# Building an antibody interface around a phenylalanine on a response regulator

A phenylalanine projects from a helix of the response regulator receiver protein from Herpetosiphon, with a proline beside it and glutamates about a turn further on. The starting antibody Fv gathers residues from both VH and VL around this ring. All structures and binding effects described here are computed, and none is measured by experiment.

Target sequence: MRAASMAKSIMIIARTAAIPFIAEELTEHGYFPYCCDSIQLALDTVYQLNPDLILIIDHFIEGFRDPLEIYFYTRQHLNQAVPVIFVSFRHIPETLAQLDLDCFTLLEMEIAMNTIYQLLAD

Starting Fv: VH: QITLKESGPTLVKPTQTLTLTCTFSGFSDDYTFSVDSWIRQPPGKALEWLASILLKRFKKNNPSLKSRLTVTKDTSKNQVVLTMTNMDPVDTATYYCARIVFGDDEDIDPGVWGQGTLVTVSS VL: DIQMTQSPSSLSTSVGDRVTITCRASQGIMSALAWYQQKPGKAPKLLIYAANTLQSGVASRFSGSGSGTDFTFTISSLQPEDVATYFCQQLWHSPYTFGQGTKLEIK

Folding the sequences together gives this model.
Amino acid sequence: MRAASMAKSIMIIARTAAIPFIAEELTEHGYFPYCCDSIQLALDTVYQLNPDLILIIDHFIEGFRDPLEIYFYTRQHLNQAVPVIFVSFRHIPETLAQLDLDCFTLLEMEIAMNTIYQLLAD
Amino acid sequence: QITLKESGPTLVKPTQTLTLTCTFSGFSDDYTFSVDSWIRQPPGKALEWLASILLKRFKKNNPSLKSRLTVTKDTSKNQVVLTMTNMDPVDTATYYCARIVFGDDEDIDPGVWGQGTLVTVSS
Amino acid sequence: DIQMTQSPSSLSTSVGDRVTITCRASQGIMSALAWYQQKPGKAPKLLIYAANTLQSGVASRFSGSGSGTDFTFTISSLQPEDVATYFCQQLWHSPYTFGQGTKLEIK
């Protein structure tokens, strides 16, 4: 029974209009989405949630908090490096090229979703 | 400055299938991440969400109507299509399509609605 | 389903007055709330999304606030062109339900 599933959790950091569609799709694939509409909420909860993956959709996030704070927090404070997928509004910031994360544009959202499934597959 | 226009029949008999097409024009943004929705408003009553589609794949239907509704998106024609089966007089309403675009770019209008089309269901 | 309750159902007030309309969700919706204006005989127009974010091209006299279950829409100084019915909509969980509307008139 211990091998019985602990369904993998996904922290989604995004504006509200995108969350329901992405969250329901992930739920249909057997994952548990936890939705945050701010970087501050994500930082407040990520340690306790200990997600298996973090999905960030940048166009949503206001400029007073760096969305990469959550990426660095996970590297410093969690037992394992959590995969991070970053989806950008129009173009991918050059600073992300130096990090161990997958980046996509909004038009590539379906590819990003398939990458999530690949990363979380056994 | 995207504009949306609903097209389809304005009079439908009970039990018939309604097909409405939303056509987008003035569209200049290939990078738009949008939710396209169908909403209806019976005369003098509140708005009711019917269905939404994100990209071509992520679809949601109002569960009270879900077996009656199909939503599809054809990006090559700039169209979103609603099909609603087994129409009844209580389905008489003005039907709207709407697009919500995700972004904070000043040239993007995330909340655009069509002008609506009144669909009357009667014998 | 998440029910949205608007208050008041109608309001009559004077040009220049401050207008406040509320929406209450039957369960938490974080900030997943939009406000719409529907003028007589016209389609709805989005004014505010994500509870407090003003749509591009919308006058600054319109604002929104709140999170969780209690949301407020404000017109800081009513103008004659603001005669309309105003709706909230939650976008947290399907079905994406609307409030019943608030009809705003000028005395």

Numbering runs sequentially along each chain, without an antibody scheme. Binder residues carry the prefix VH or VL, and unprefixed residues belong to the target.

The phenylalanine is F21. At the start it touches VH V35, VH S52, VH L54, VH F58, VH K60 and VL Y96. Nearby, VH K60 forms a salt bridge with E24 and VH R57 with E25, while VH D105 pairs with R90 in a target loop.

## CDR-H1, CDR-H2 and the helix face

The first design combines VH F33→M, VH F58→L and VH D104→E, one in each VH loop, and the modelled interaction gets weaker. Originally VH F33 lies against A18, L106 and M109, VH F58 covers F21 and E25, and VH D104 has no steady partner. The variant cannot be placed reliably, so its contacts are unknown. Losing aromatic surface is a plausible cause, but no single substitution can be blamed. The starting Fv remains the current lead.

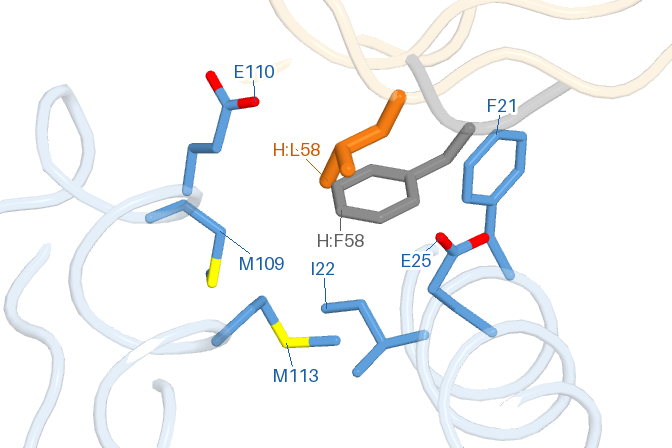
VH F58→L, with the old side chain in gray, the new one in orange, and target F21, I22, E25, M109, E110 and M113 in blue. Only one of the repeated predictions is pictured each time, with dashes for its possible hydrogen bonds; the discussion ignores those that don't recur across predictions.

VH Y31→Q with VH T32→F, both in CDR-H1, leaves predicted binding about the same. The tyrosine rests on L107, which the glutamine only grazes, and the new phenylalanine loses even the threonine's faint contact there. Elsewhere, VH D104 gains a salt bridge to R90. Either packing against L107 matters little or the new bridge offsets its loss. Neither substitution is kept.

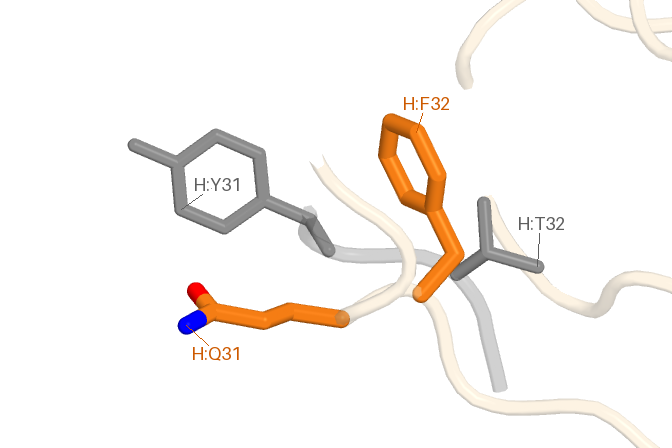
VH Y31→Q and VH T32→F, with the old binder laid onto the new pose and no target residue close enough to draw.

In CDR-H2, VH S52→I with VH F58→R gives a large predicted loss. Both original residues touch F21, and the variant has no dependable pose. A branched isoleucine may crowd the ring where serine fits, while arginine puts a charge where a phenyl group packs. Either could be responsible, and the current lead stands.

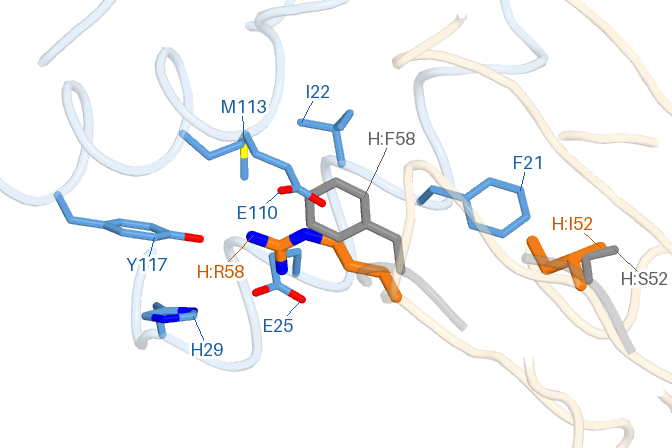
VH F58→R and VH S52→I laid onto the earlier pose, with target residues including F21, I22, E25 and M113.

VH F33→M, VH K60→R and VL S31→R together make no appreciable difference to the calculation. VH M33 keeps L106 but lets go of A18 and M109. VH R60 gives up P20, retains F21, bridges to both E24 and E28, and hydrogen bonds to the E24 backbone. In CDR-L1, VL R31 turns a glancing contact with D37 into a salt bridge, and VL H93 in CDR-L3 also comes against E24.

The added ion pairs bring no net benefit, perhaps because exposed charges are already well solvated, or because lost packing cancels them. The design is not carried forward, though it suggests that VH F33→M is not the main trouble in the first design.

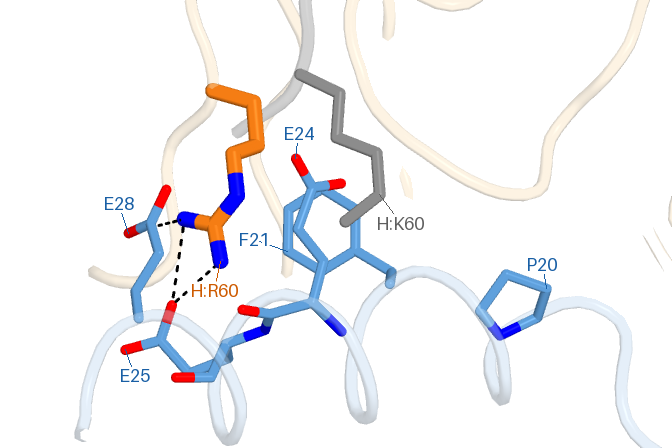
VH K60→R beside target P20, F21, E24, E25 and E28.

## The flanks of F21 and the acidic rim

Pairing VH I53→P with VL S31→G is strongly disfavored by the calculation. VH I53 has no steady target contact and VL S31 merely brushes D37, so direct contacts do not explain the result, and the variant yields no trustworthy complex. The backbone is a reasonable suspect: proline between VH S52 and VH L54 could distort the stretch of CDR-H2 facing F21, and glycine could loosen CDR-L1. Both are dropped.

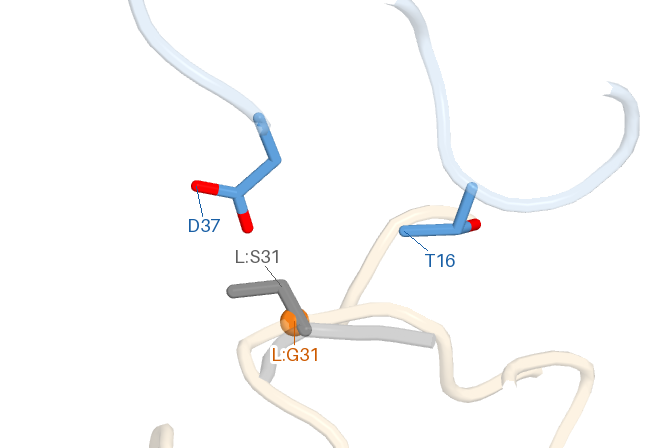
VL S31→G laid onto the earlier pose, near target T16 and D37.

With VH V35→Y in CDR-H1 and VL S94→Y in CDR-L3, the modelled interaction gets much weaker. In the current lead, the valine sits against F21 and the serine hydrogen bonds to E24. Where the tyrosines would settle is uncertain, but each demands far more room than the residue it replaces and could hold the helix away. The pair is set aside.

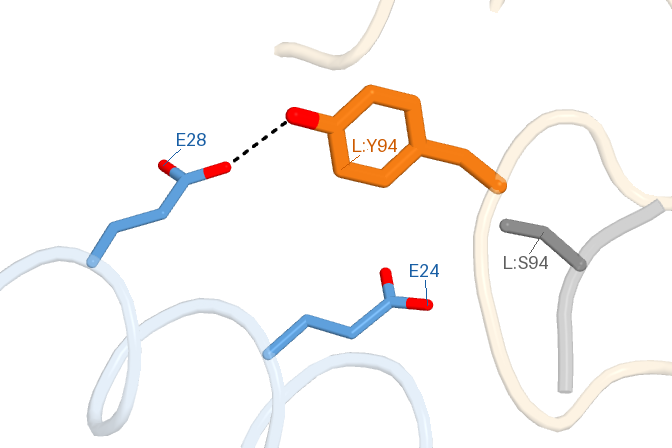
VL S94→Y with target E24 and E28.

The combination of VH R57→S, VH K60→L and VH E106→P is predicted to strengthen binding. VH S57 trades the arginine's salt bridge with E25 for a hydrogen bond to E110. VH L60 loses the lysine's bridge to E24 but still lies against P20, F21 and E24, suggesting that a hydrocarbon side chain is enough here. Neither glutamate nor proline at VH 106 makes steady contact, although proline may stiffen CDR-H3. In that loop VH D104 now meets target F60, and VH D105 loses its bridge to R90.

The predicted gain thus comes despite lost salt bridges, and it cannot be assigned to any one substitution. All three enter the current lead.

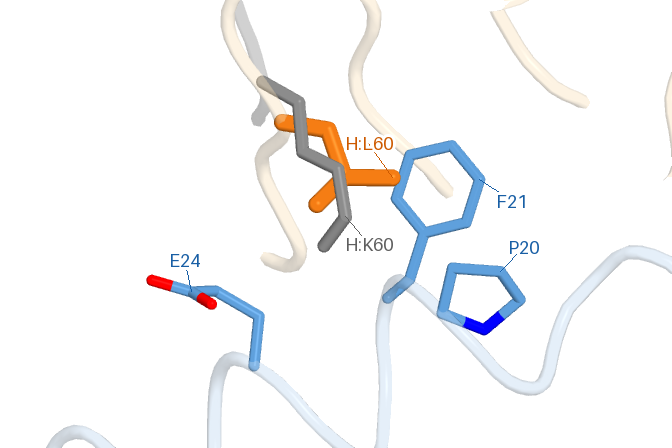
VH K60→L against target P20, F21 and E24.

## The CDR-H2 wall and neighboring CDR-H3

On this background, VH F58→G, VH L60→N and VH D104→E produce a large predicted loss. In the current lead, VH F58 spans F21, I22 and E25 on one helix and M109, E110 and M113 on another. VH L60 flanks F21, and VH D104 hydrogen bonds to H59 while touching target F60. The variant finds no convincing placement. Glycine removes the bridging ring and asparagine makes its neighbor polar, so lost hydrophobic packing is the likeliest reading. None of the three is retained.

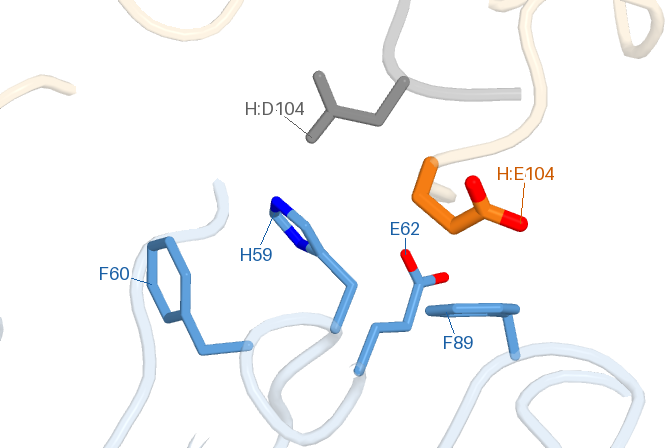
VH D104→E among target H59, F60, E62 and F89.

VH S52→P, VH I53→T and VH L60→F, all in CDR-H2, are predicted to weaken binding sharply. The serine and leucine sit directly against F21, which the isoleucine only skims. With no reliable new geometry, the explanation is inference: proline may bend the loop, and phenylalanine may be too broad or rigid for the leucine's place. The current lead is unchanged.

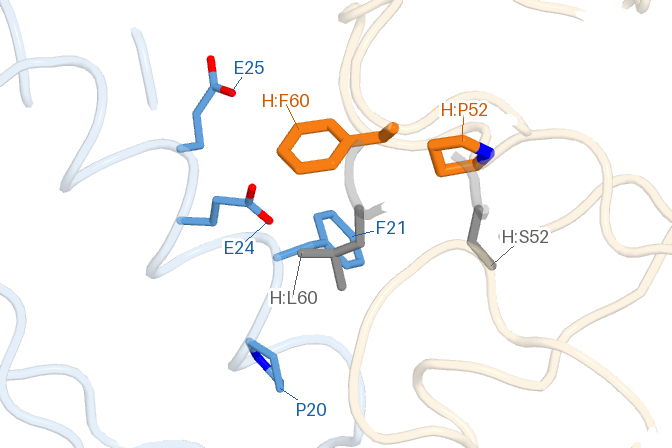
VH L60→F and VH S52→P with target P20, F21, E24 and E25.

The design carrying VH S52→D, VH L54→P and VH F58→Y is heavily disfavored by the calculation. All the replaced residues touch F21, and VH L54 also reaches A18. The new contacts cannot be read with confidence. Aspartate could bury a charge against the ring, proline constrains the backbone, and the tyrosine hydroxyl needs room and a partner between the helices. The design is discarded without showing whether tyrosine alone would be tolerated.

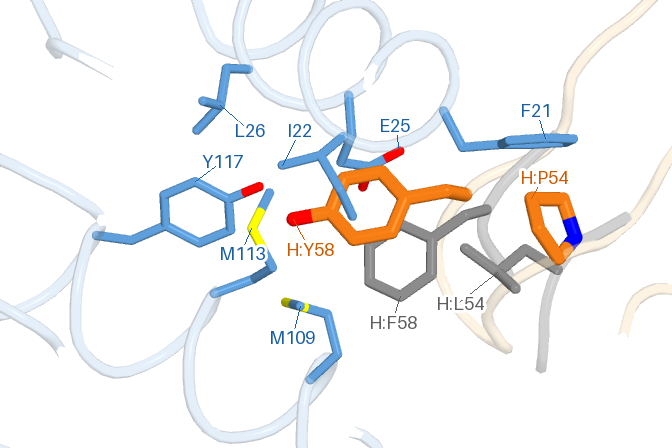
VH F58→Y and VH L54→P laid onto the earlier pose, with target residues including F21, I22, E25, M109 and M113.

When VH L60→Y accompanies VH F102→H, the modelled interaction becomes far weaker. The leucine covers P20, F21 and E24, while VH F102 in CDR-H3 lies against A17 and H59. No well-defined pose emerges for the variant. Another aromatic at VH 60 coincides with a loss, but the smaller, more polar histidine could equally be at fault. The current lead keeps both of its residues.

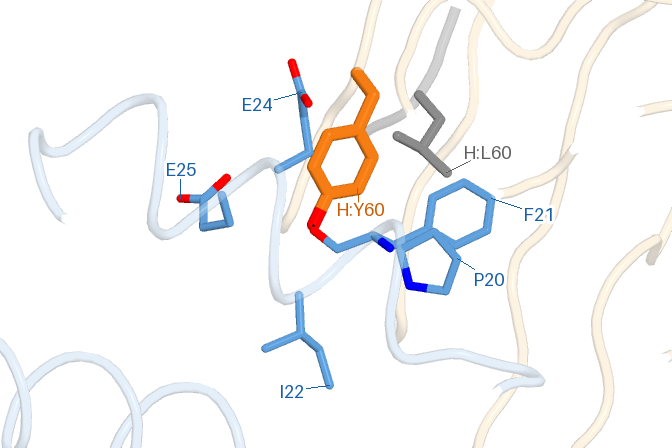
VH L60→Y beside target P20, F21, I22, E24 and E25.

VH L54→N with VH D104→A brings a steep predicted loss. Asparagine puts an amide where leucine meets the nonpolar A18 and F21, and alanine cannot make the aspartate's hydrogen bond to H59. The variant's placement is too uncertain to say what replaces these contacts, and neither substitution goes forward.

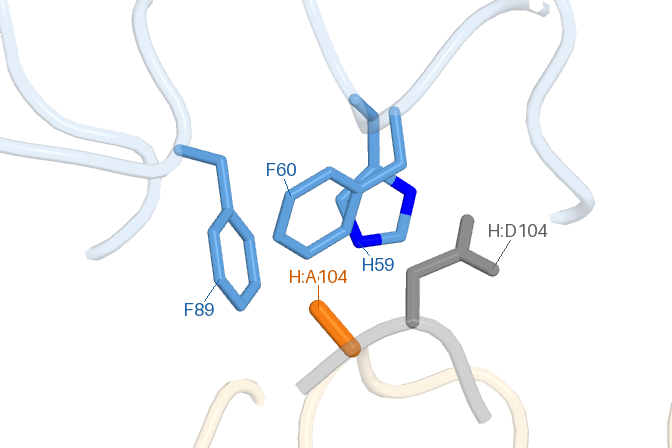
VH D104→A laid onto the earlier pose, near target H59, F60 and F89.

## CDR-H3, the VL loops and the floor beneath F21

VH D104→E with VL Y96→F is favored by the calculation. The longer glutamate leaves H59 and target F60 to lie against R90, a packing contact with no salt bridge evident. In CDR-L3, the tyrosine touches F21, whereas phenylalanine reaches both P20 and F21. Removing the hydroxyl plausibly suits this nonpolar spot.

Both substitutions join the current lead, though their shares cannot be separated. VH D104→E also appears in two disfavored designs, each of which removes VH F58, and this adds to the suspicion that the ring is the costly loss there. The hydrogen bond to H59 appears dispensable.

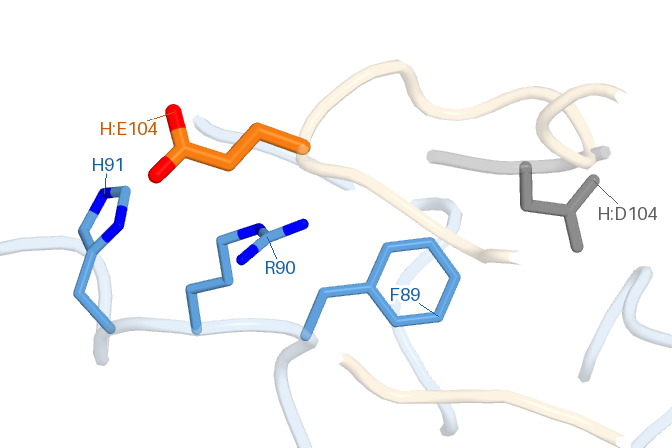
VH D104→E with target F89, R90 and H91, the old binder laid onto the new pose.

The reversion VH P106→E, together with VL M30→G and VL W92→Y, is predicted to weaken binding. In the current lead, VH P106 now rests on H59, VL M30 in CDR-L1 on D37, and VL W92 in CDR-L3 on I19 and C35. None of the replacements holds a steady contact, and the pose shifts. These outer residues may together brace the Fv's orientation, with glycine and tyrosine lacking the reach of methionine and tryptophan. The current lead stays.

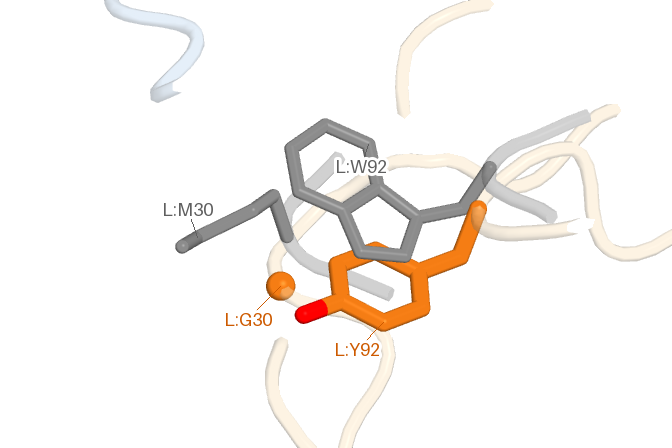
VL M30→G and VL W92→Y, with the old binder laid onto the new pose and no target residue near enough to show.

With VH V35→I and VH D105→T, the modelled interaction gets stronger. Isoleucine keeps the valine's contact with F21 and extends to A17, as if its extra carbon fills a small gap that the earlier tyrosine may overfill. At VH 105 in CDR-H3, neither aspartate nor threonine has a steady partner. The contacts point toward the isoleucine, but removing a negative charge near an acidic target may also help. Both are kept.

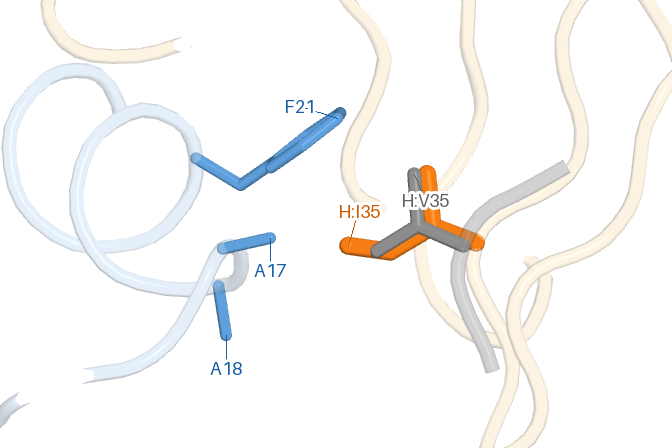
VH V35→I with target A17, A18 and F21.

## The assembled interface

This design is the best of the run, with a large predicted gain over the start and an interface modelled with moderate confidence. It carries VH V35→I, VH R57→S, VH K60→L, VH D104→E, VH D105→T, VH E106→P and VL Y96→F.

Final Fv: VH: QITLKESGPTLVKPTQTLTLTCTFSGFSDDYTFSIDSWIRQPPGKALEWLASILLKSFKLNNPSLKSRLTVTKDTSKNQVVLTMTNMDPVDTATYYCARIVFGETPDIDPGVWGQGTLVTVSS VL: DIQMTQSPSSLSTSVGDRVTITCRASQGIMSALAWYQQKPGKAPKLLIYAANTLQSGVASRFSGSGSGTDFTFTISSLQPEDVATYFCQQLWHSPFTFGQGTKLEIK

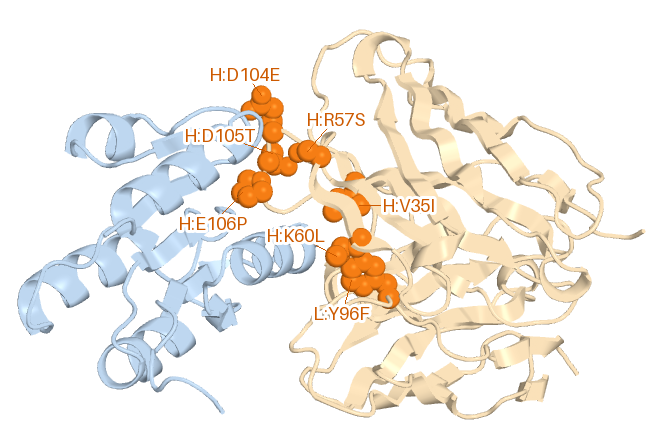
The whole final complex, with the target in pale blue, the binder in pale orange and side chains that differ from the start as orange spheres.

The predictions favor a snug, largely nonpolar enclosure for F21: a small serine at VH 52, medium aliphatic side chains at VH 35, VH 54 and VH 60, and phenylalanines at VL 96 and VH 58, the latter reaching across to M109 and M113. Around this core they favor broad hydrophobic supports, with VH F102 on F89 and L106, VL W92 on C35 and VL M30 alongside D37. VH P106 meets H59, VH E104 lies against R90, and VH S57 offers a hydroxyl to E110. The CDR-H1 edge from VH 31 to VH 33 looks more tolerant.

Because the substitutions come in groups, each preference is an inference. The predictions argue against proline at VH 52 to VH 54, aromatic bulk at VH 35 or VH 60, polar replacements for the leucines beside F21, and removal of the VH F58 ring or the outer supports. Although the rim is acidic, extra salt bridges bring no evident predicted gain, and the calculation instead favors side chains sized to fit closely around F21.